# Fitting a nanobody to a Sphingomonas protein surface

A phenylalanine sits on a loop of the target, beside a strand surface rich in arginine and aspartate. The target is a PEP-CTERM sorting domain-containing protein from Sphingomonas sp. ID1715, and the binder is a 113-residue nanobody. All structures and outcomes here are a structural model's predictions, plausible but untested by experiment.

Target sequence: MVSGFVVYETEGVAQPNNTYFLSYYGLVKSGELNVDGYKVTWGAGTRLTTSDGEPAYGTKLIDRFIVDAFEGGDALNGLPFRDGFLNWQDNEGQSIRGGDLPITQAHIDSYRDGVRGAIDWGLSNDAANRVTFELTRVTLSPAVPEPATWALMISGFGLLGATARRRLSLPSRV

Starting nanobody: EVQLVESGGGVVQPGGSLRLSCVASRIDADGVTMAWYRQTPGNQRDWLATIIIDGRIIYADSVKGRFTVSRDNAKNTVYLQMNSLRPEDTALYYCRDEMNHYWGQGTLVTVSS

Folding the sequences together gives this model.
């Protein structure tokens, strides 16, 4: 079971040296990702990234909206937290233009090839150390009372193997 | 499983140079957007540079002019050439697959005065 939220501002300065990627720091006010009781907390260090017409494998041009942080989670079974992310994607390159952050439900829904996420622990890319999930509901709304602030409410379904489920659900042997 | 293995870190004097390598397995390094990051103790990983599938390279302002990225597709390897190194460049350096969000384990660079 996956749930969470991201509260972010849309008035900020990107770090652009690239016509494809615009990255924004300091715009996330708060957020949380919860996967079967494991929590990642998102704050000002969390990065927002947009890509518009990004070259992808097989010569496709794609669009993405990404929320990620390299901190905010506890170690799990002795493996340090490494990365927690959400990745919205449109393989047709028709979602956004020029690095706009989403401010409408239609905009966030235009990423039609889904929104996937993962949490990684440890120092290797062992699949047993990554939990992946797909979101089944995403709602974007103004975060009243603050102007130019938006809230993504998310929920979804984990694609957990037996090993990853065991890692998330431990009590240790007692 | 995708693996990214950094190497080439070491100890170097200020003003020196190092070349880091990131060898990819189970993905093609020219089939994804690849990036370099670094991390000092107590801080988040900082983005340094990105090489896009089409070969374009983007640098953070803090390293532009001193660091150069390249890719050797025959060796499935992305490189970071670091010149004019300073003590503040001391960090653990990581490569990352920006499309699938995979990290390497890192290689340590120490610039001692």
């Amino acid at each position: 079971m996956v749930s969470g939220f991201v509260v972010y501002e849309t008035e900020g300065v990107a770090q652009p040296n690239n016509t494809y990627f615009l990255s924004y720091y300091g715009l996330v006010k708060s957020g949380e990702l919860n996967v079967d009781g494991y929590k990642v907390t998102w704050g000002a260090g969390t990065r927002l990234t947009t890509s518009d017409g990004e070259p992808a494998y097989g010569t496709k041009l794609i669009d993405r909206f990404i929320v990620d942080a390299f901190e905010g989670g506890d170690a799990l079974n002795g493996l340090p937290f490494r990365d927690g992310f959400l990745n919205w994607q449109d393989n047709e390159g028709q979602s956004i233009r020029g690095g706009d952050l989403p401010i409408t439900q239609a905009h966030i829904d235009s990423y039609r090839d889904g929104v996937r996420g993962a949490i990684d622990w440890g120092l290797s890319n062992d699949a047993a150390n990554r939990v992946t999930f797909e979101l089944t509901r995403v709602t974007l709304s103004p975060a009243v009372p603050e102007p130019a602030t938006w809230a993504l409410m998310i929920s979804g379904f984990g694609l957990l193997g037996a090993t990853a489920r065991r890692r998330l659900s431990l009590p240790s042997r007692v | 499983e995708v693996q990214l293995v950094e190497s080439g870190g070491g100890v170097v004097q200020p003003g020196g140079s190092l070349r880091l390598s990131c060898v990819a397995s189970r993905i093609d390094a020219d089939g994804v957007t690849m990036a370099w990051y670094r991390q000092t103790p107590g801080n988040q990983r900082d983005w340094l540079a990105t090489i896009i599938i089409d070969g374009r390279i983007i640098y953070a302002d803090s390293v532009k002019g001193r660091f150069t990225v390249s890719r050797d597709n025959a060796k499935n390897t992305v490189y970071l050439q670091m010149n004019s190194l300073r003590p503040e460049d001391t960090a653990l350096y990581y490569c990352r697959d920006e499309m699938n969000h995979y990290w390497g384990q890192g290689t340590l660079v120490t610039v001692s005065s």

Numbering runs sequentially along each chain, not by an antibody scheme. The phenylalanine, target F70, meets the binder's framework residues Y37, R45 and W103, along with R96 of CDR3. The binder's CDR2 lies against target N18, Y20 and P55. Each candidate is made from, and compared with, the baseline: the best design so far.

## CDR3 and the charged strands

Candidate 1. Where does I58L with R96K, H101T and Y102L belong: stronger binder, weaker binder, or no change?

Result: A much weaker binder, by prediction. In the baseline, the binder's R96 forms salt bridges with target D68 and D83, while its I58, H101 and Y102 rest against target N18, F85 and R130, respectively. The variant cannot be placed reliably, so the loss cannot be traced to any one substitution.

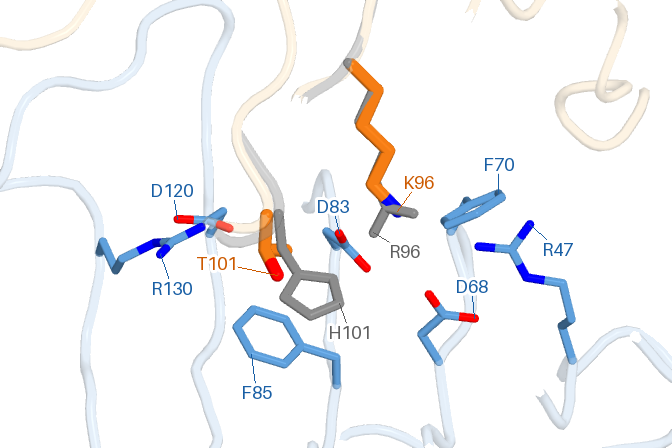
H101T and R96K are overlaid on the earlier pose near target D68, D83 and F85, with old side chains gray, new ones orange and target residues blue. The close-ups each come from a single predicted structure, whose polar contacts are dashed; the text goes by what most predictions agree on, which may be fewer bonds.

Candidate 2. Would swapping the baseline for the M99D, H101S variant improve our hit?

Result: No, a predicted setback. Binder D99 trades contact with target A56 for a salt bridge to target R64, and binder S101 adds a hydrogen bond to target D83. Among other shifts, the binder's R96 leaves target F70 and its E98 loses a backbone bond to target R64. The new polar contacts apparently do not repay the losses.

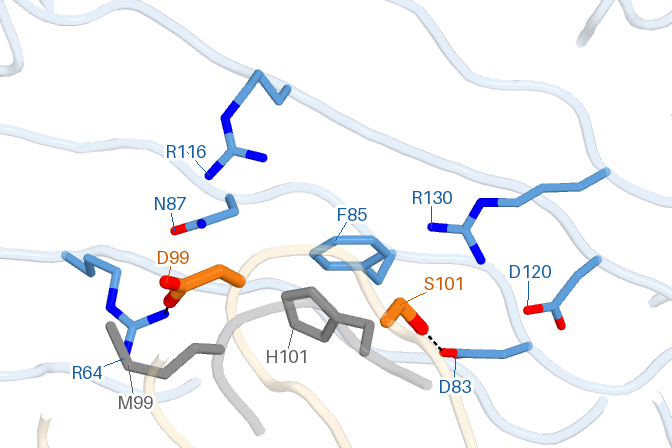
H101S and M99D are shown with target R64, D83 and F85.

Candidate 3. What is the effect of E98D with N100K on binding?

Result: Negative, and strongly so in the model. Binder E98 originally pairs with target R47, and the backbone of binder N100 bonds to target R130. No dependable pose emerges. The shorter aspartate may fall short of its partner, or lysine may be unwelcome among the target's arginines.

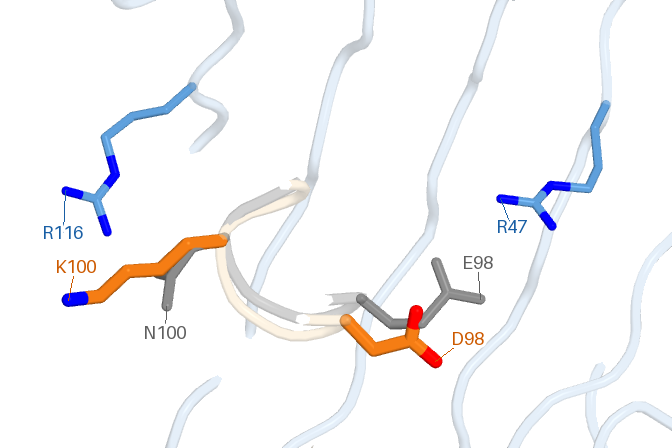
N100K and E98D are shown with target R47 and R116.

Candidate 4. Would M99N be a step backward?

Result: Yes, predicted binding worsens. Methionine lies against target A56 and makes a backbone hydrogen bond to target R116. Asparagine replaces these with a hydrogen bond to target E54, so nonpolar packing seems worth more here than a short polar side chain.

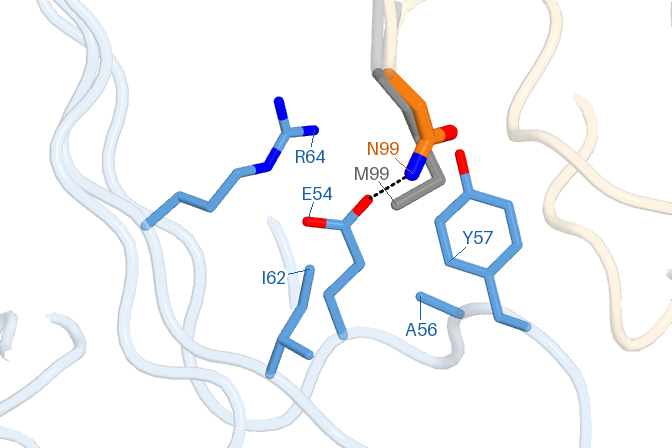
M99N is shown with target E54, A56 and R64.

## CDR2, CDR3 and their neighbors

Candidate 5. Would the G31T, D54N, R56L, R96S variant bind better or worse than the baseline?

Result: Worse, the model predicts. Binder S96 loses the salt bridges to target D68 and D83, and framework contacts with target F70 and R82 fall away. The binder's L56 still meets target Y20, but its N54 only grazes the surface and its T31 has no lasting partner. Losing R96 is a plausible cause, though it is not isolated here.

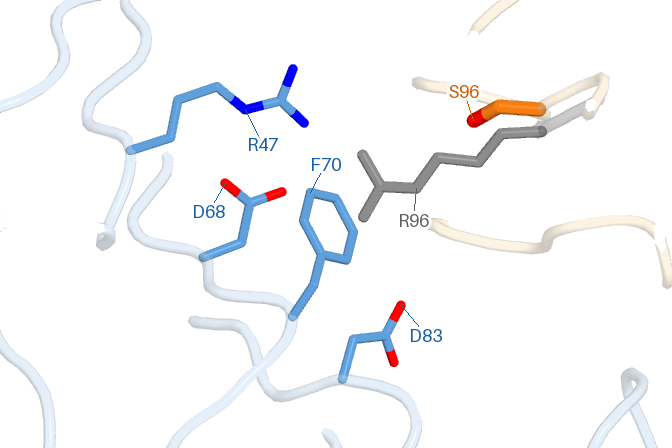
R96S is shown with target D68, F70 and D83.

Candidate 6. Does T33I with I58A make a stronger binder, a weaker one, or no difference?

Result: A weaker binder is expected. Isoleucine cannot reproduce the hydrogen bond from binder T33 to target E54, and alanine offers target N18 less surface. Either could matter, but the pose is too uncertain to tell.

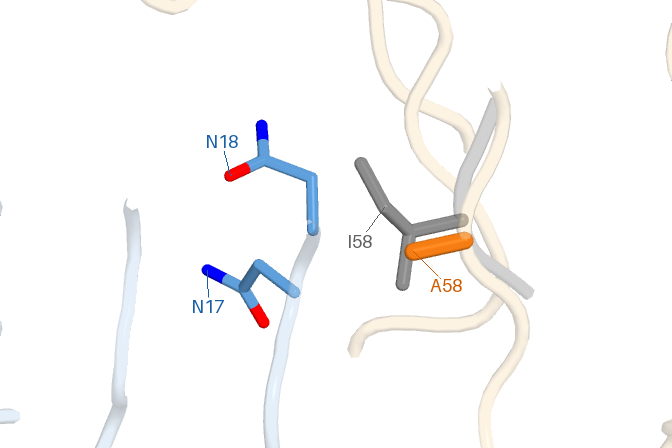
I58A is shown with target N17 and N18.

Candidate 7. Would replacing the baseline with the I53Y variant be an improvement?

Result: No, a large predicted setback. Binder I53 fits against target P55 and A56, and tyrosine alone leaves the model without a convincing complex. The ring may be too bulky for this spot.

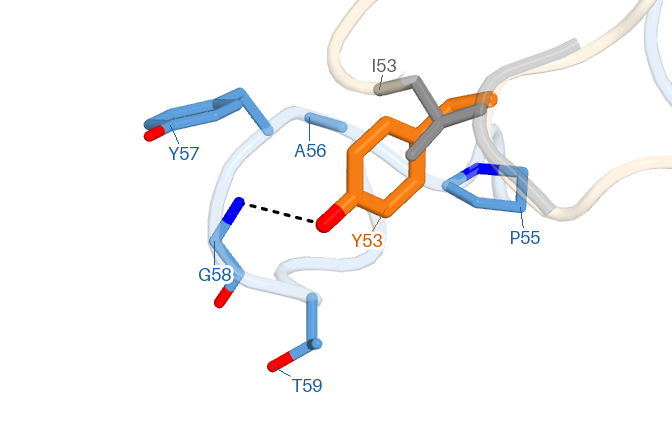
I53Y is shown with target P55, A56 and Y57.

Candidate 8. How does R96L affect binding?

Result: Negatively, as modelled. Leucine merely brushes target R47, giving up the salt bridges and the contact with target F70. Binder Y37 also leaves that ring, and binder R45 leaves target R82, despite new framework contacts with target N17 and Y25. This single substitution suggests that R96 helps seat the framework, outweighing its proximity to the like-charged target R47.

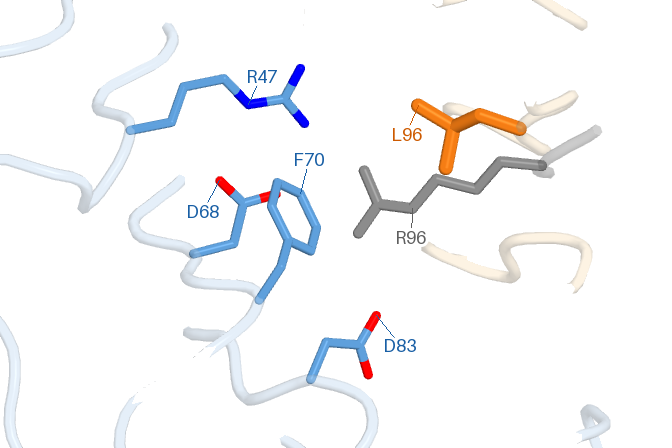
R96L is shown with target R47, D68, F70 and D83.

Candidate 9. Would combining I53N, R96I, N100D and Y102F set the binder back?

Result: Yes, computed binding worsens sharply. The substitutions remove the arginine that pairs with target D68 and D83, and alter residues facing target P55 and R130. Without a trustworthy pose, their separate effects remain unknown.

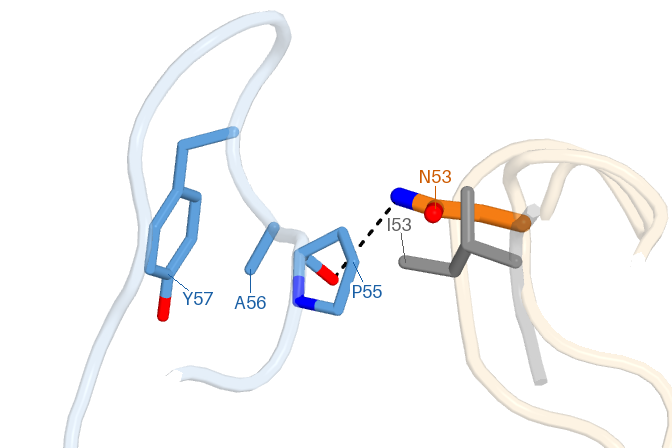
I53N is shown with target P55, A56 and Y57.

Candidate 10. Would the R96Y, E98Y variant bind better or worse than the baseline?

Result: Worse, by prediction. Binder Y98 reaches target F21 and keeps its backbone bond to target R64, but both positions lose their salt bridges. Framework contacts with target F70 and R82 slip again. Aromatic bulk seems a poor replacement for matched charges.

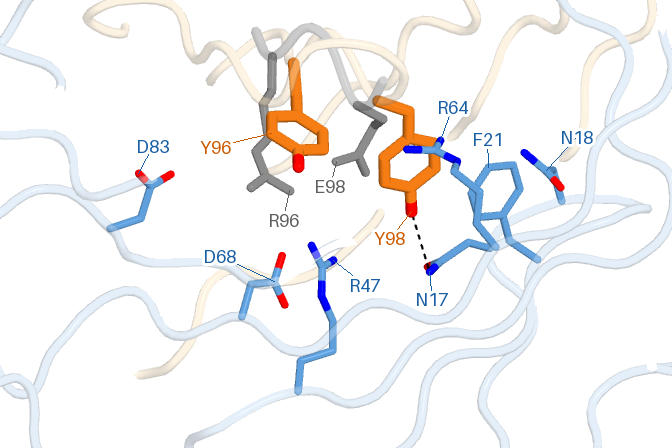
E98Y and R96Y are shown with target F21, R47, D68 and D83.

Candidate 11. Which bin fits I58A with M99D: stronger, weaker, or unchanged?

Result: Much weaker in the model. The nonpolar side chains that met target N18 and A56 are both replaced. Each substitution has appeared in another unfavorable pair, but with no reliable placement, contacts cannot explain the size of this drop.

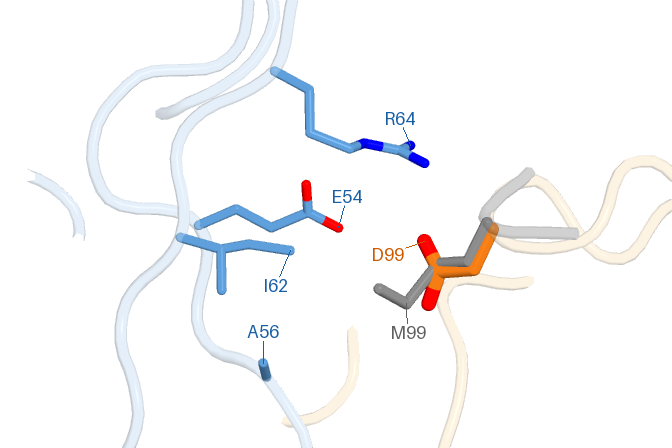
M99D is shown with target E54, A56 and R64.

Candidate 12. Would adopting D28Y with Y102P improve our hit?

Result: No, a major setback is predicted. Binder D28 has no stable partner, whereas binder Y102 lies against target N125 and R130. Proline removes that ring and may distort the backbone, although the variant's unsettled pose leaves this a guess.

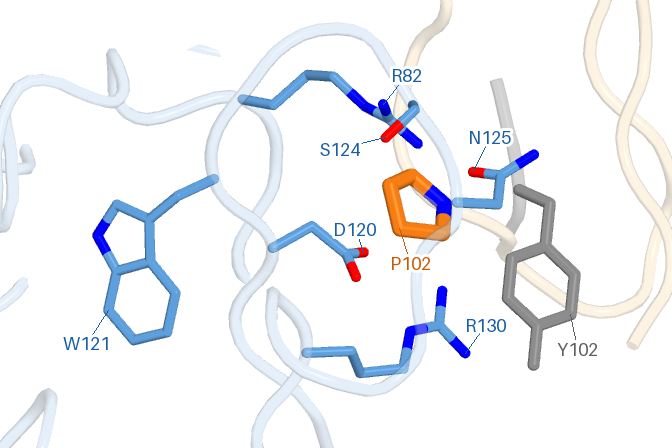
Y102P is overlaid on the earlier pose near target R82, N125 and R130.

## The patch around target F85

Candidate 13. What is the effect of H101F on binding?

Result: Positive, the model predicts. Phenylalanine keeps the contact with target F85 and the backbone bond to target R130, and also reaches target I66 and N87. Binder I52 gains target F21. Fuller coverage of a largely nonpolar patch probably helps, and H101F enters the baseline.

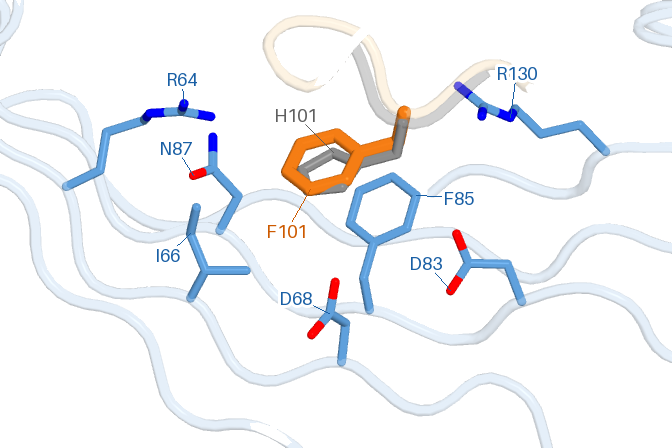
H101F is shown with target I66, F85 and N87.

Candidate 14. Would I52V, I53S, I58N and F101R together be a step backward?

Result: Yes, expected binding declines. Binder R101 gains a salt bridge to target D68 but sits near target R47 and R64, which may repel it. The binder's V52 loses target F21, its N58 loses target P16, and its S53 bonds to the backbone of target P55. No single cause is isolated.

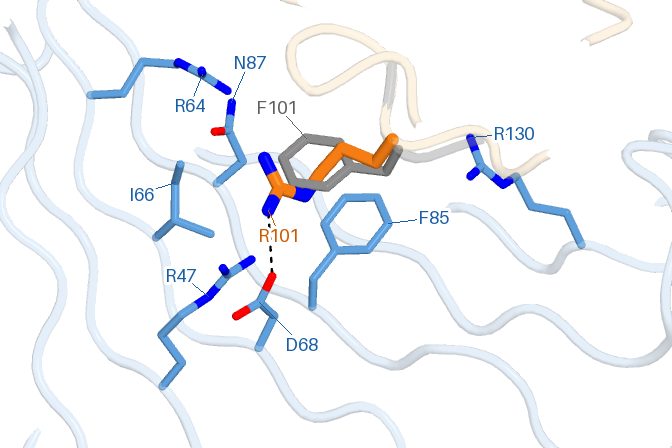
F101R is shown with target R47, R64 and D68.

## CDR2 along target N18 and P55

Candidate 15. Would the I58Y variant bind better or worse than the baseline?

Result: Neither; predicted binding is about the same. Binder I58 now touches target P16 and N18, and tyrosine keeps only the latter. Binder I52 also loses target F21, and binder D54 its hydrogen bond to target Y20. The contacts do not explain why this costs so little. The baseline stays.

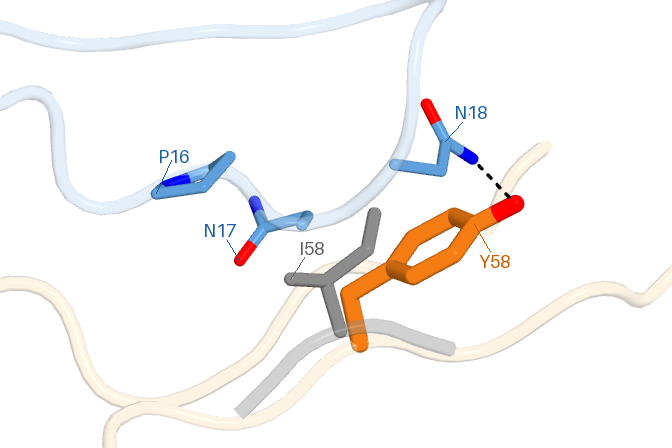
I58Y is shown with target P16, N17 and N18.

Candidate 16. Is the G31S, I58D variant a stronger binder, a weaker binder, or unchanged?

Result: A stronger binder, as computed. Binder D58 stays against target N18 and hydrogen-bonds to the backbone of target T19, which an isoleucine side chain cannot do. Binder S31 makes no persistent contact, while binder I53 gains target G58. The new bond may help, but neither substitution is tested alone. Both join the baseline.

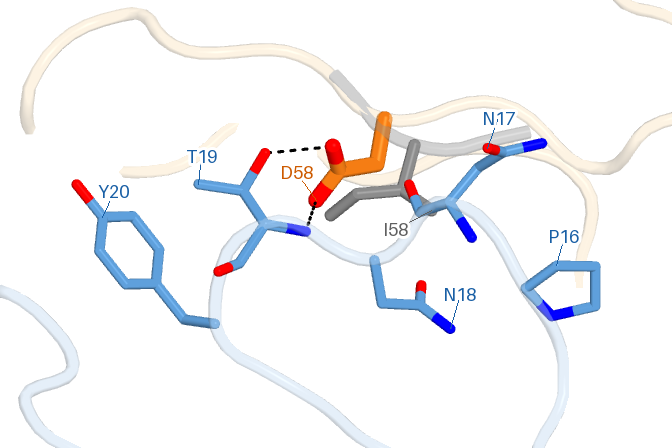
I58D is shown with target P16, N18 and T19.

Candidate 17. Would swapping the baseline for the I53S, D54N, R56V, F101H variant improve our hit?

Result: Yes, a predicted improvement. Binder S53 exchanges packing for a hydrogen bond to the backbone of target P55. Binder N54 keeps the bond to target Y20 and adds contact with that proline, while binder V56 covers target N18 as well as Y20. The restored binder H101 retains target I66 and F85 and hydrogen-bonds to target N87. CDR2 may fit more closely overall, although its I52 loses target Y20. All four substitutions carry forward and share the credit.

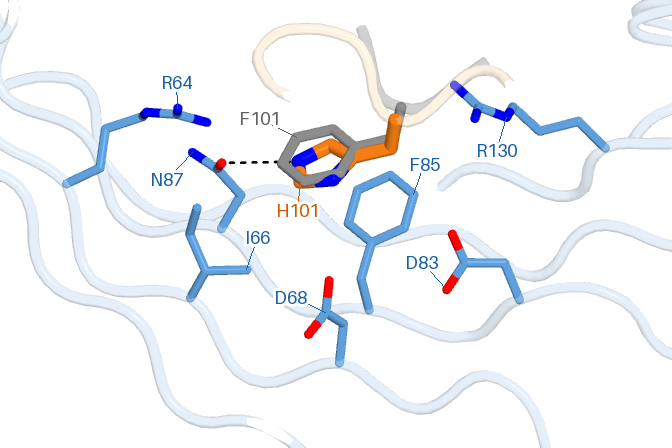
F101H is shown with target I66, F85 and N87.

Candidate 18. What do T50F and S53W do to binding?

Result: Harm, and severe harm in the model. Binder F50 adds target F21 to its contact with target P16, and binder W53 spreads across target Y20, G53, E54 and P55. However, the serine's hydrogen bond disappears, binder S31 loses target Y57, and binder E1 loses its bond to target A127. The large rings may gain contact by displacing their neighbors. The baseline stays.

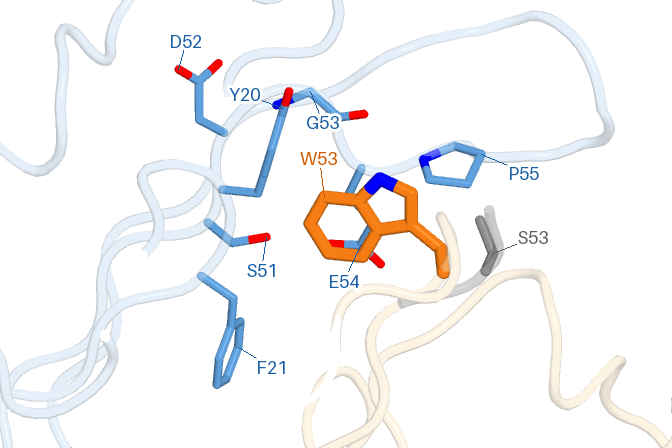
S53W is shown with target Y20, G53, E54 and P55.

## The whole interface

The best design is candidate 17, predicted to be far better than the start and modelled with a confident interface. It carries G31S, I53S, D54N, R56V and I58D, with position 101 back at histidine.

Final nanobody: EVQLVESGGGVVQPGGSLRLSCVASRIDADSVTMAWYRQTPGNQRDWLATIISNGVIDYADSVKGRFTVSRDNAKNTVYLQMNSLRPEDTALYYCRDEMNHYWGQGTLVTVSS

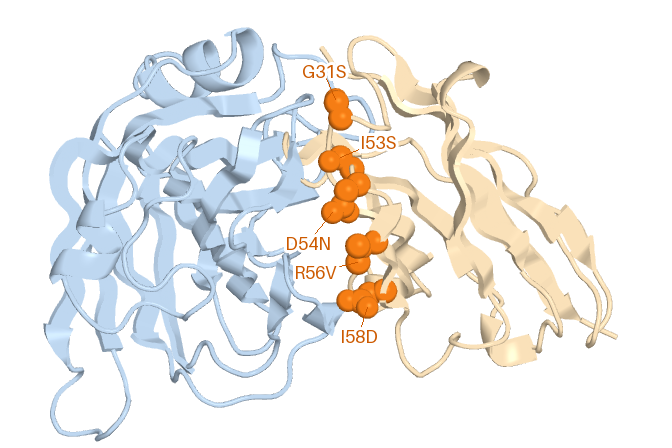
The final complex shows the target in pale blue, the binder in pale orange, and side chains that differ from the start as orange spheres.

The predictions favor matched charges in CDR3: R96 for target D68 and D83 and, on less direct evidence, E98 for target R47. Around them, the binder's unchanged Y37, R45 and W103 enclose target F70. Binder position 99 favors methionine over short polar residues, and position 101 a ring against target I66 and F85. Phenylalanine wins there as a single substitution, while histidine serves in the final combination. Binder Y102 remains against target N125 and R130.

In CDR2, the favored combination is compact side chains: hydrogen-bonding S53, N54 and D58 facing target P55, Y20 and N18, respectively, with nonpolar I52 and V56 alongside. The predictions argue against replacing binder R96, putting a large aromatic residue at 53, or accepting new contacts at the expense of the salt bridges and backbone bonds already in place.